Designing a minibinder against a DjlA N-terminal domain-containing protein

Target, a co-chaperone DjlA N-terminal domain-containing protein from Bacteroidota: MNTSNQTPYHLFCFVYLGFAQLSNKDFIEKEIDEIQKKIAVWMNLNPSNILEFNKIMDETINWYQSIKENERLESVLEIARSMNAIDSFTLENKKTFLSDIRDIAVADGRFNSDEKHLHDRIAKELGINMMTIDKNTRKKLGY

Starting binder, 85 residues: MRRRRRFRFDFREVFEALRRLIFRFLQSGGGESDETVFGIFAKFLQSHFPGASPEELAELFRLFLLLYFEFKRAFRILMRRRRDD

Backbone model:
Amino acid sequence: MNTSNQTPYHLFCFVYLGFAQLSNKDFIEKEIDEIQKKIAVWMNLNPSNILEFNKIMDETINWYQSIKENERLESVLEIARSMNAIDSFTLENKKTFLSDIRDIAVADGRFNSDEKHLHDRIAKELGINMMTIDKNTRKKLGY
Amino acid sequence: MRRRRRFRFDFREVFEALRRLIFRFLQSGGGESDETVFGIFAKFLQSHFPGASPEELAELFRLFLLLYFEFKRAFRILMRRRRDD
């Protein structure tokens, strides 16, 4: 992946892909569908930016696939931590991001204990403590 | 003077409809030919966007093509069994 052209959406997509793949050892069709939906929402997808959306999806998928399997977890956590440097990535955006990960997790069924553990690790990299966040947000995130 | 598109449909709703349709075709293992998918999609557009002008339908079909091939590529790459473990 060419890092000189990296956008916040590349980072979001990378973490979503990592969560989906690491939680289940392999990708599940419904998870891929949910990830495409979430990136489209973040980008406010419209006719004028479809080519950019396609480019970001392609670049991020190739980037994720280029990472060795045994390095993917550390890479996902490092990328999640780097998202704190995004100027417009507010606490509310972080809550939305974590809710997106939960939606990806439940796309094929349940939010199991392995998925909750990885979700919590990602939240920690964003500086979010799931035990001290407000009750409504914690409930929406499946805690 | 450039003619403005009269796009009476919310693009989020359009995108959701297209995404669900594309997902159905891709989930079935890609057994349908692209030509068959295009025909089914054309009928879908006519039924879900009643009153759409020929210009609006052509634009919807163009958007479908862009999304369809991108989602197909993403699905193919991510669902491929490249590792032998």

The site was mostly helical, mixing hydrophobic target residues (F27, I32, L45, I50, F53, I61) with charged ones (E29, D33, K37, D58). The binder's helix 1 lay against it through F11, F15, R19 and F23, and helix 3 through residues from L63 to M79.

All structures and outcomes here came from prediction, not measurement, and real binding may differ. Each mutant was built on and compared with the template, the best design up to that point. Changes and position numbers refer to the binder.

1. The first mutant changed F to R at position 23 and F to M at position 71. F23 had rested on target E29, K30 and D33, and F71 on target Q36 and F53. Computed binding went down sharply, so the template stayed. R23 formed a salt bridge with target D33, but binder R19 stopped packing there and M71 only grazed the target. The bridge probably could not replace the broad surfaces of two rings.

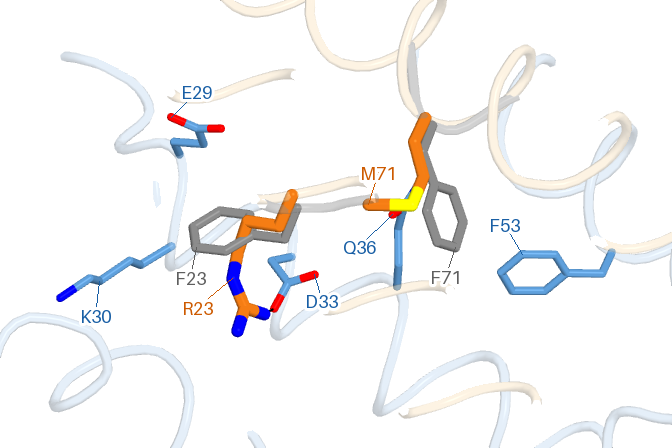
Binder F to R at 23 and F to M at 71 near target E29, K30, D33, Q36 and F53, with old side chains gray, new ones orange and target residues blue. Throughout, dashed lines are the polar contacts of just the one model drawn; some don't hold up in repeat predictions, and the text doesn't count them.

2. Next came M to Q at position 1, which had no steady contact, and M to F at position 79, which sat on target F27, E29 and I32. The modelled interface deteriorated badly, and the pair was dropped. F79 additionally reached target I28, but binder L67 lost target F53 and binder F75 lost target I32. A rigid ring may have shifted helix 3.

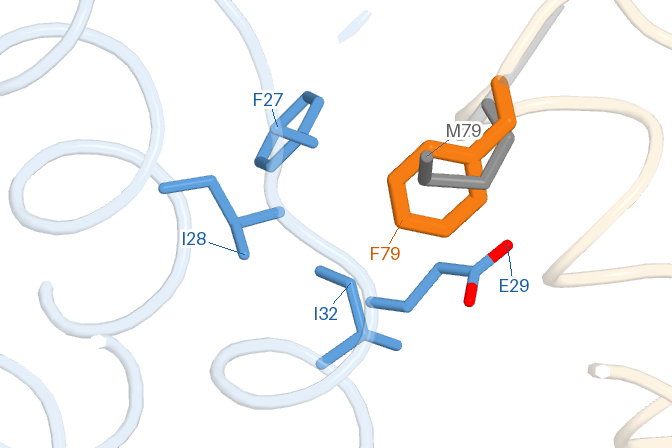
M to F at binder position 79, with target F27, I28, E29 and I32.

3. M to F at position 79, against the same target patch, was paired with R to Y at position 4, a loop residue without steady contacts. This was a predicted loss and was not kept. Again F79 added target I28 while binder L67 let go of target F53, suggesting that extra contact here had a cost elsewhere.

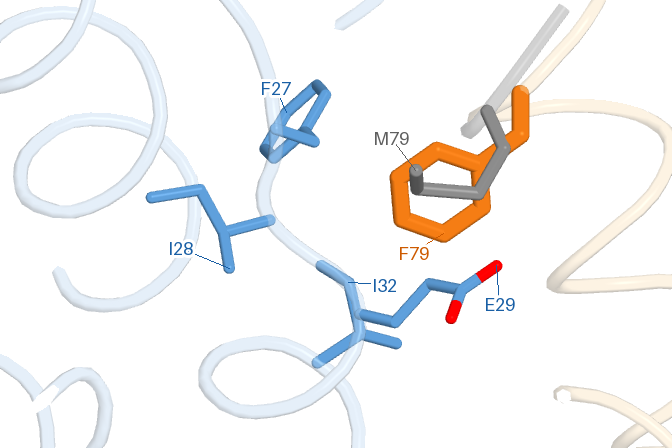
M to F at binder position 79, facing target F27, I28, E29 and I32.

4. This mutant combined R to I at position 73 with R to K at position 83. R73 had formed a salt bridge with target D58, while R83 had no lasting contact. It was predicted to be very damaging and was discarded. No reliable pose emerged, plausibly because isoleucine cannot pair with an aspartate.

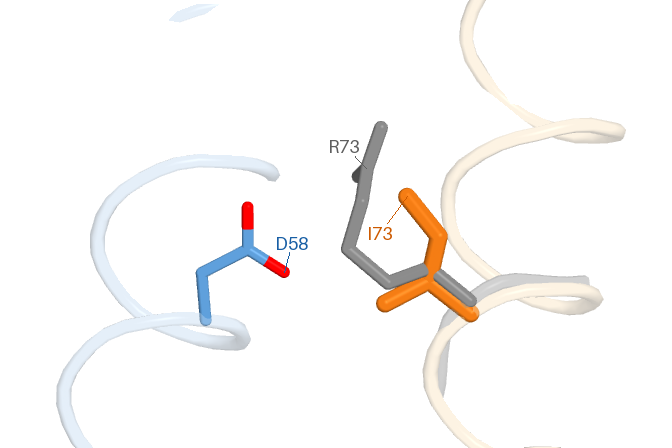
R to I at binder position 73 near target D58, with the mutant overlaid on the template's pose.

5. F to V at position 11 came with R to H at the non-contacting position 83. F11 had covered target L45, N46, P47 and I50. Computed binding fell steeply, leaving the template in place. The model could not place this binder confidently, and valine was probably too short to span that patch.

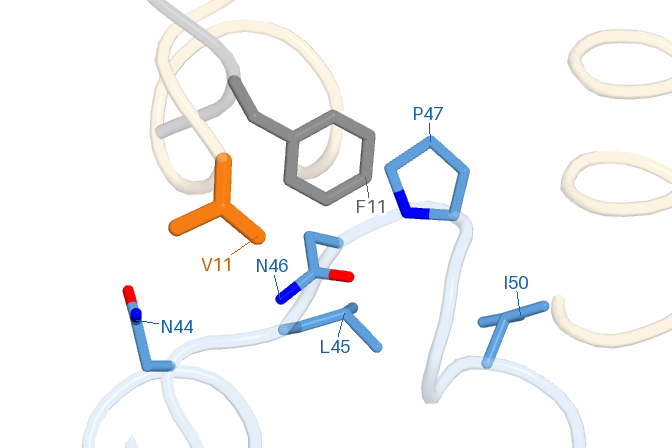
F to V at binder position 11, with target N44, L45, N46, P47 and I50.

6. The changes were E to L at position 59, which grazed target P47, and E to H at position 70, which lay on target N54 near the like-charged D58. A large predicted loss ruled the pair out. Without a trustworthy pose the cause was unclear, but removing a likely repulsion was not enough in this combination.

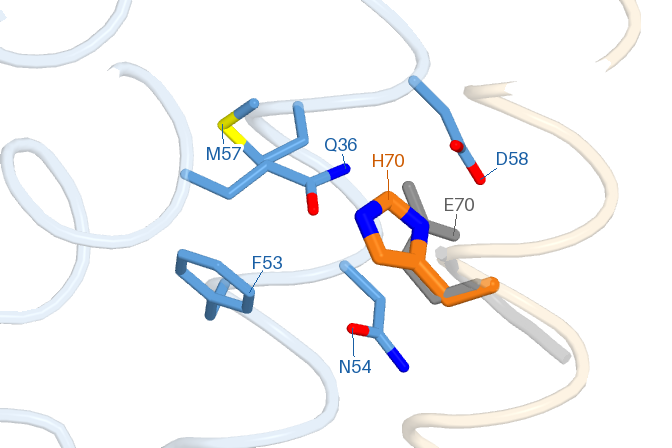
E to H at binder position 70, with target Q36, F53, N54, M57 and D58.

7. M to Q at position 1 was combined with R to Y at position 83, both loop residues lacking steady target contact. Computed binding went up, and this became the template. Neither new side chain held on to the target, so the contacts did not explain the gain.

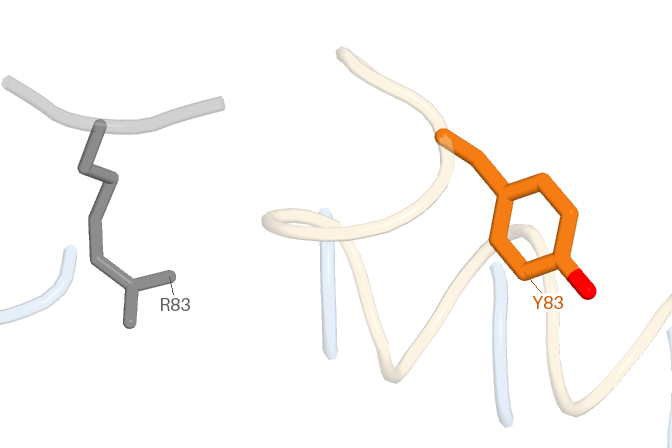
R to Y at binder position 83, with the old binder overlaid on the new pose and no target residue close enough to draw.

8. Then came L to V at position 63 and E to A at position 70. In this template L63 touched target P47, and E70 still sat on target N54 close to D58. The modelled interface improved, and both changes were carried forward. V63 met target I50, which binder L67 released, and A70 kept target N54. Binder R73 now packed against target D58 as well as bridging to it. A small neutral residue at 70 may have relieved repulsion without adding bulk, though neither change was tested alone.

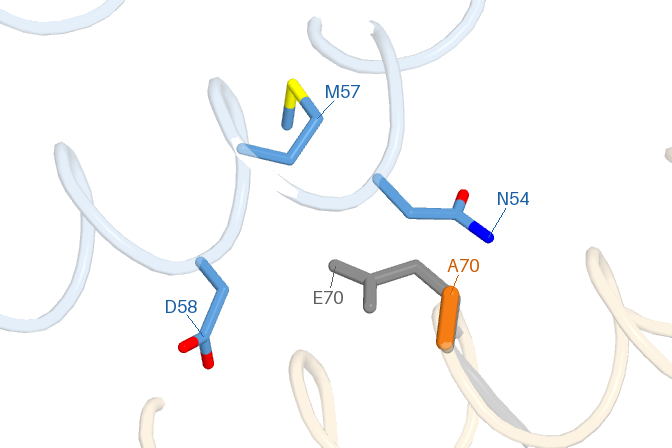
E to A at binder position 70, with target N54, M57 and D58.

9. L to Y at position 66 accompanied M to F at position 79. L66 had touched target I50 and L51, with a backbone hydrogen bond to N54, and M79 had met target F27, E29 and I32. The predicted loss was large, and neither was adopted. Y66 kept the leucine's contacts and F79 again added target I28, while target I50 passed from binder V63 to L67. The rings may have reseated the helix unfavorably.

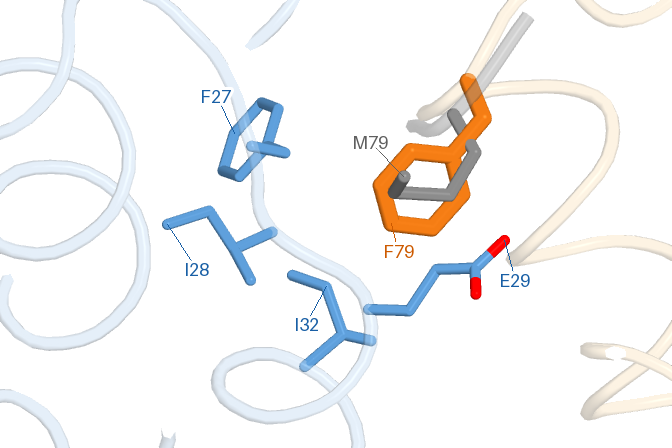
M to F at binder position 79, beside target F27, I28, E29 and I32.

10. This mutant had R to K at position 2, which made no steady contact, and L to F at position 67, which leaned on target F53. Computed binding dropped heavily, so the template stood. F67 reached target L45 and I50 as well as F53, but binder F71 lost F53. The new ring may have crowded out its neighbor.

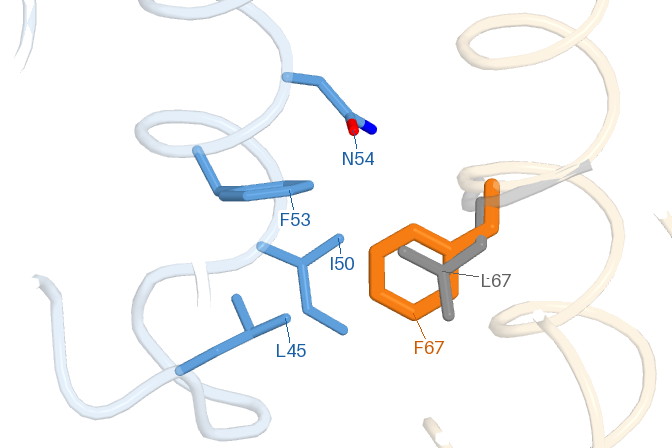
L to F at binder position 67, with target L45, I50, F53 and N54.

11. F to I at position 75, which lay on target E29 and I32, was joined by Y to H at the non-contacting position 83. The pair was predicted to be highly damaging and was set aside. I75 kept both partners, but binder F71 lost target F53 and binder L67 picked up target I50. The branched side chain may have altered how the helix sat, although position 83 could also have contributed.

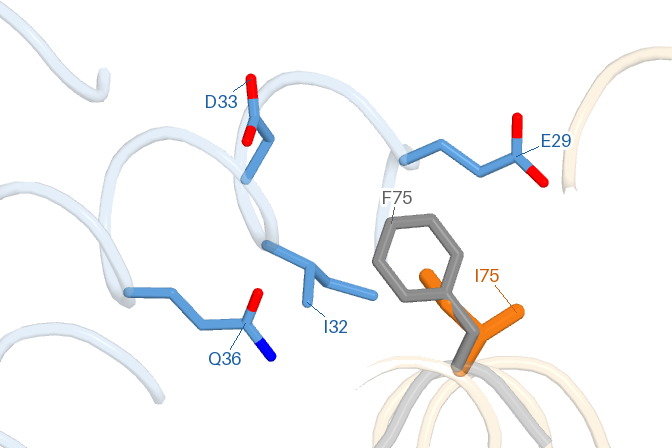
F to I at binder position 75, with target E29, I32, D33 and Q36.

12. R to Y at the non-contacting position 4 was tried with A to L at position 74, which only brushed target Q36 and I61. The modelled interface deteriorated severely, and the template was retained. No dependable pose was found. Alanine's light contact may have marked a tight space that leucine overfilled.

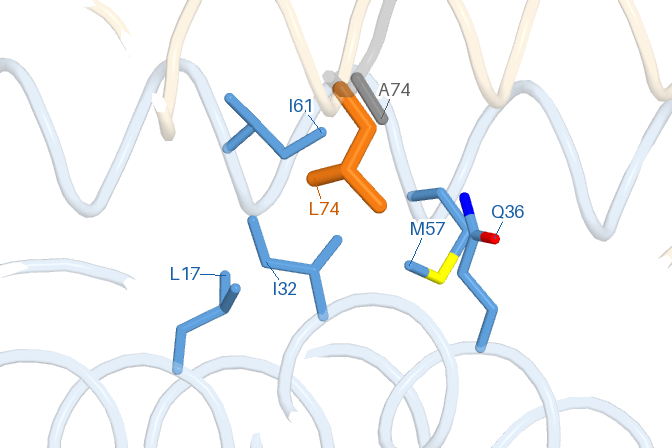
A to L at binder position 74, with target L17, I32, Q36, M57 and I61.

13. The changes were E to D at position 16, which skimmed target K37, and L to E at position 78, which nestled among target F27, I32, I61 and Q65. Computed binding went far down, and both were rejected. The pose became uncertain, probably because burying a carboxylate among mostly hydrophobic residues is costly.

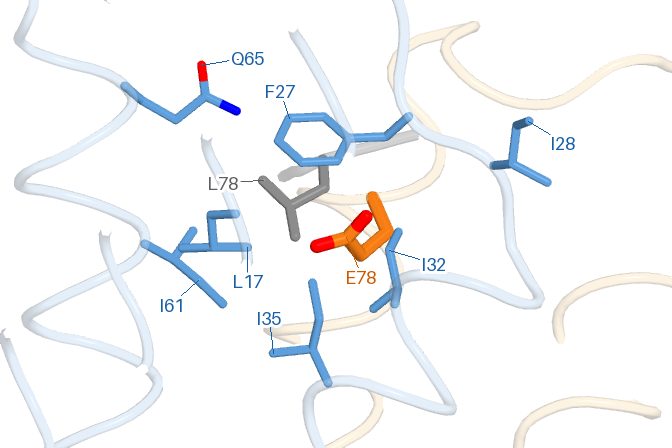
L to E at binder position 78 near target L17, F27, I32, I61 and Q65, with the mutant overlaid on the template's pose.

14. R to Y at position 4, again without steady contact, came with F to Q at position 71, whose ring lay on target Q36 and F53. The result was a predicted loss, so the template held. Q71 hydrogen-bonded to target Q36 but no longer packed on F53, and binder L67 gained target I50. As with methionine earlier, losing the aromatic contact was the likely cost.

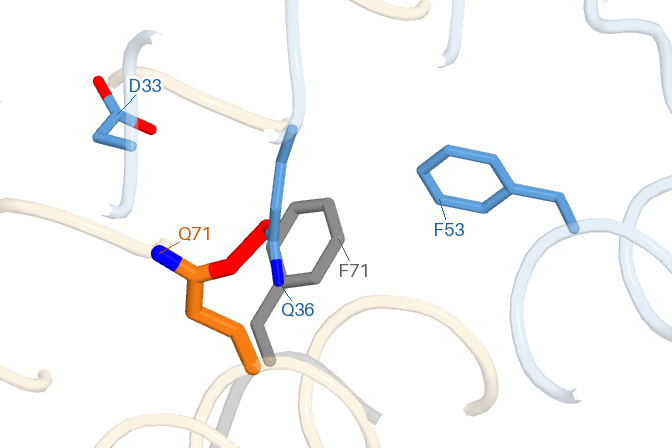
F to Q at binder position 71, with target D33, Q36 and F53.

15. F to L at position 7, a loop residue with no steady contact, was paired with A to L at position 74, which lightly touched target Q36 and I61. Computed binding went down greatly, and the mutant was dropped. Again the model found no convincing pose with L74, strengthening the suspicion of crowding.

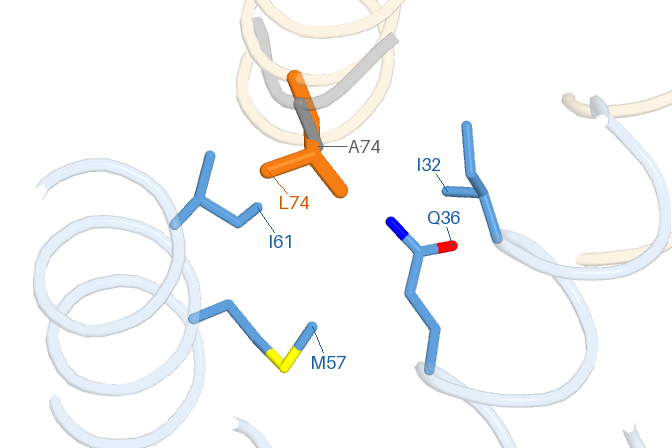
A to L at binder position 74, with target I32, Q36, M57 and I61.

16. R to M at position 19 came with Q to L at position 27. R19 had lain along target D33 and the like-charged K37, forming a salt bridge with D33, while binder Q27 grazed target E29 and K30. A large predicted loss left the template unchanged. The pose was unreliable, and losing the bridge may have outweighed any relief of repulsion.

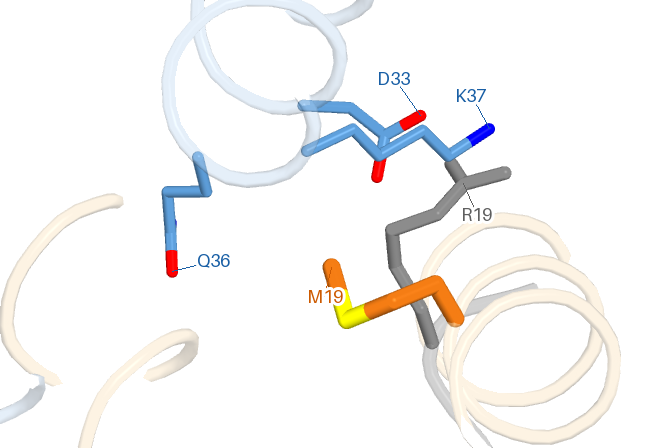
R to M at binder position 19, with target D33, Q36 and K37.

The best design was mutant 8, carrying Q1, V63, A70 and Y83. Its modelled interface was confident and far better than the starting one.

Final binder: QRRRRRFRFDFREVFEALRRLIFRFLQSGGGESDETVFGIFAKFLQSHFPGASPEELAELFRVFLLLYFAFKRAFRILMRRRYDD

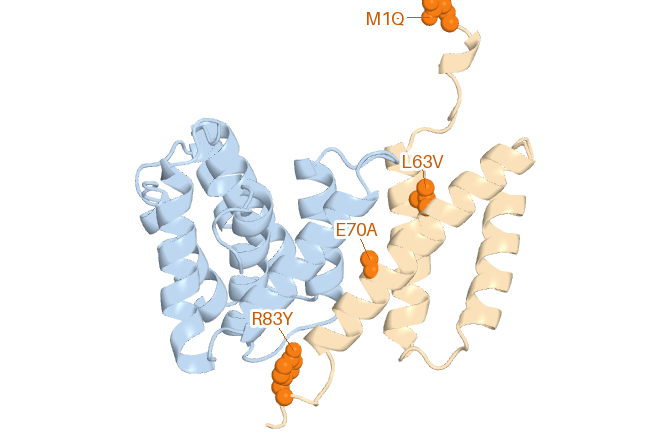
The final complex, with the target pale blue, the binder pale orange and side chains that differ from the start as orange spheres.

Because changes always came in pairs, preferences at single positions remained inferences. The predictions favored keeping phenylalanines at binder position 11 (on target L45, P47 and I50), 23 (on E29, K30 and D33), 71 (on Q36 and F53) and 75 (on E29 and I32). F15 also lay on target A40 and L45 but was never varied. Arginines were favored at 19 and 73, opposite target D33 and D58.

Elsewhere on helix 3, the predictions favored non-aromatic hydrophobic side chains: V63 and L66 at target I50, L67 at target F53, L78 and M79 at target F27 and I32, and the unvaried I77 at target I61. Alanine suited positions 70 and 74. They argued against an acid at 78 or near target D58, extra bulk at 74, new rings at 66, 67 or 79, and trading aromatic packing for a polar bond.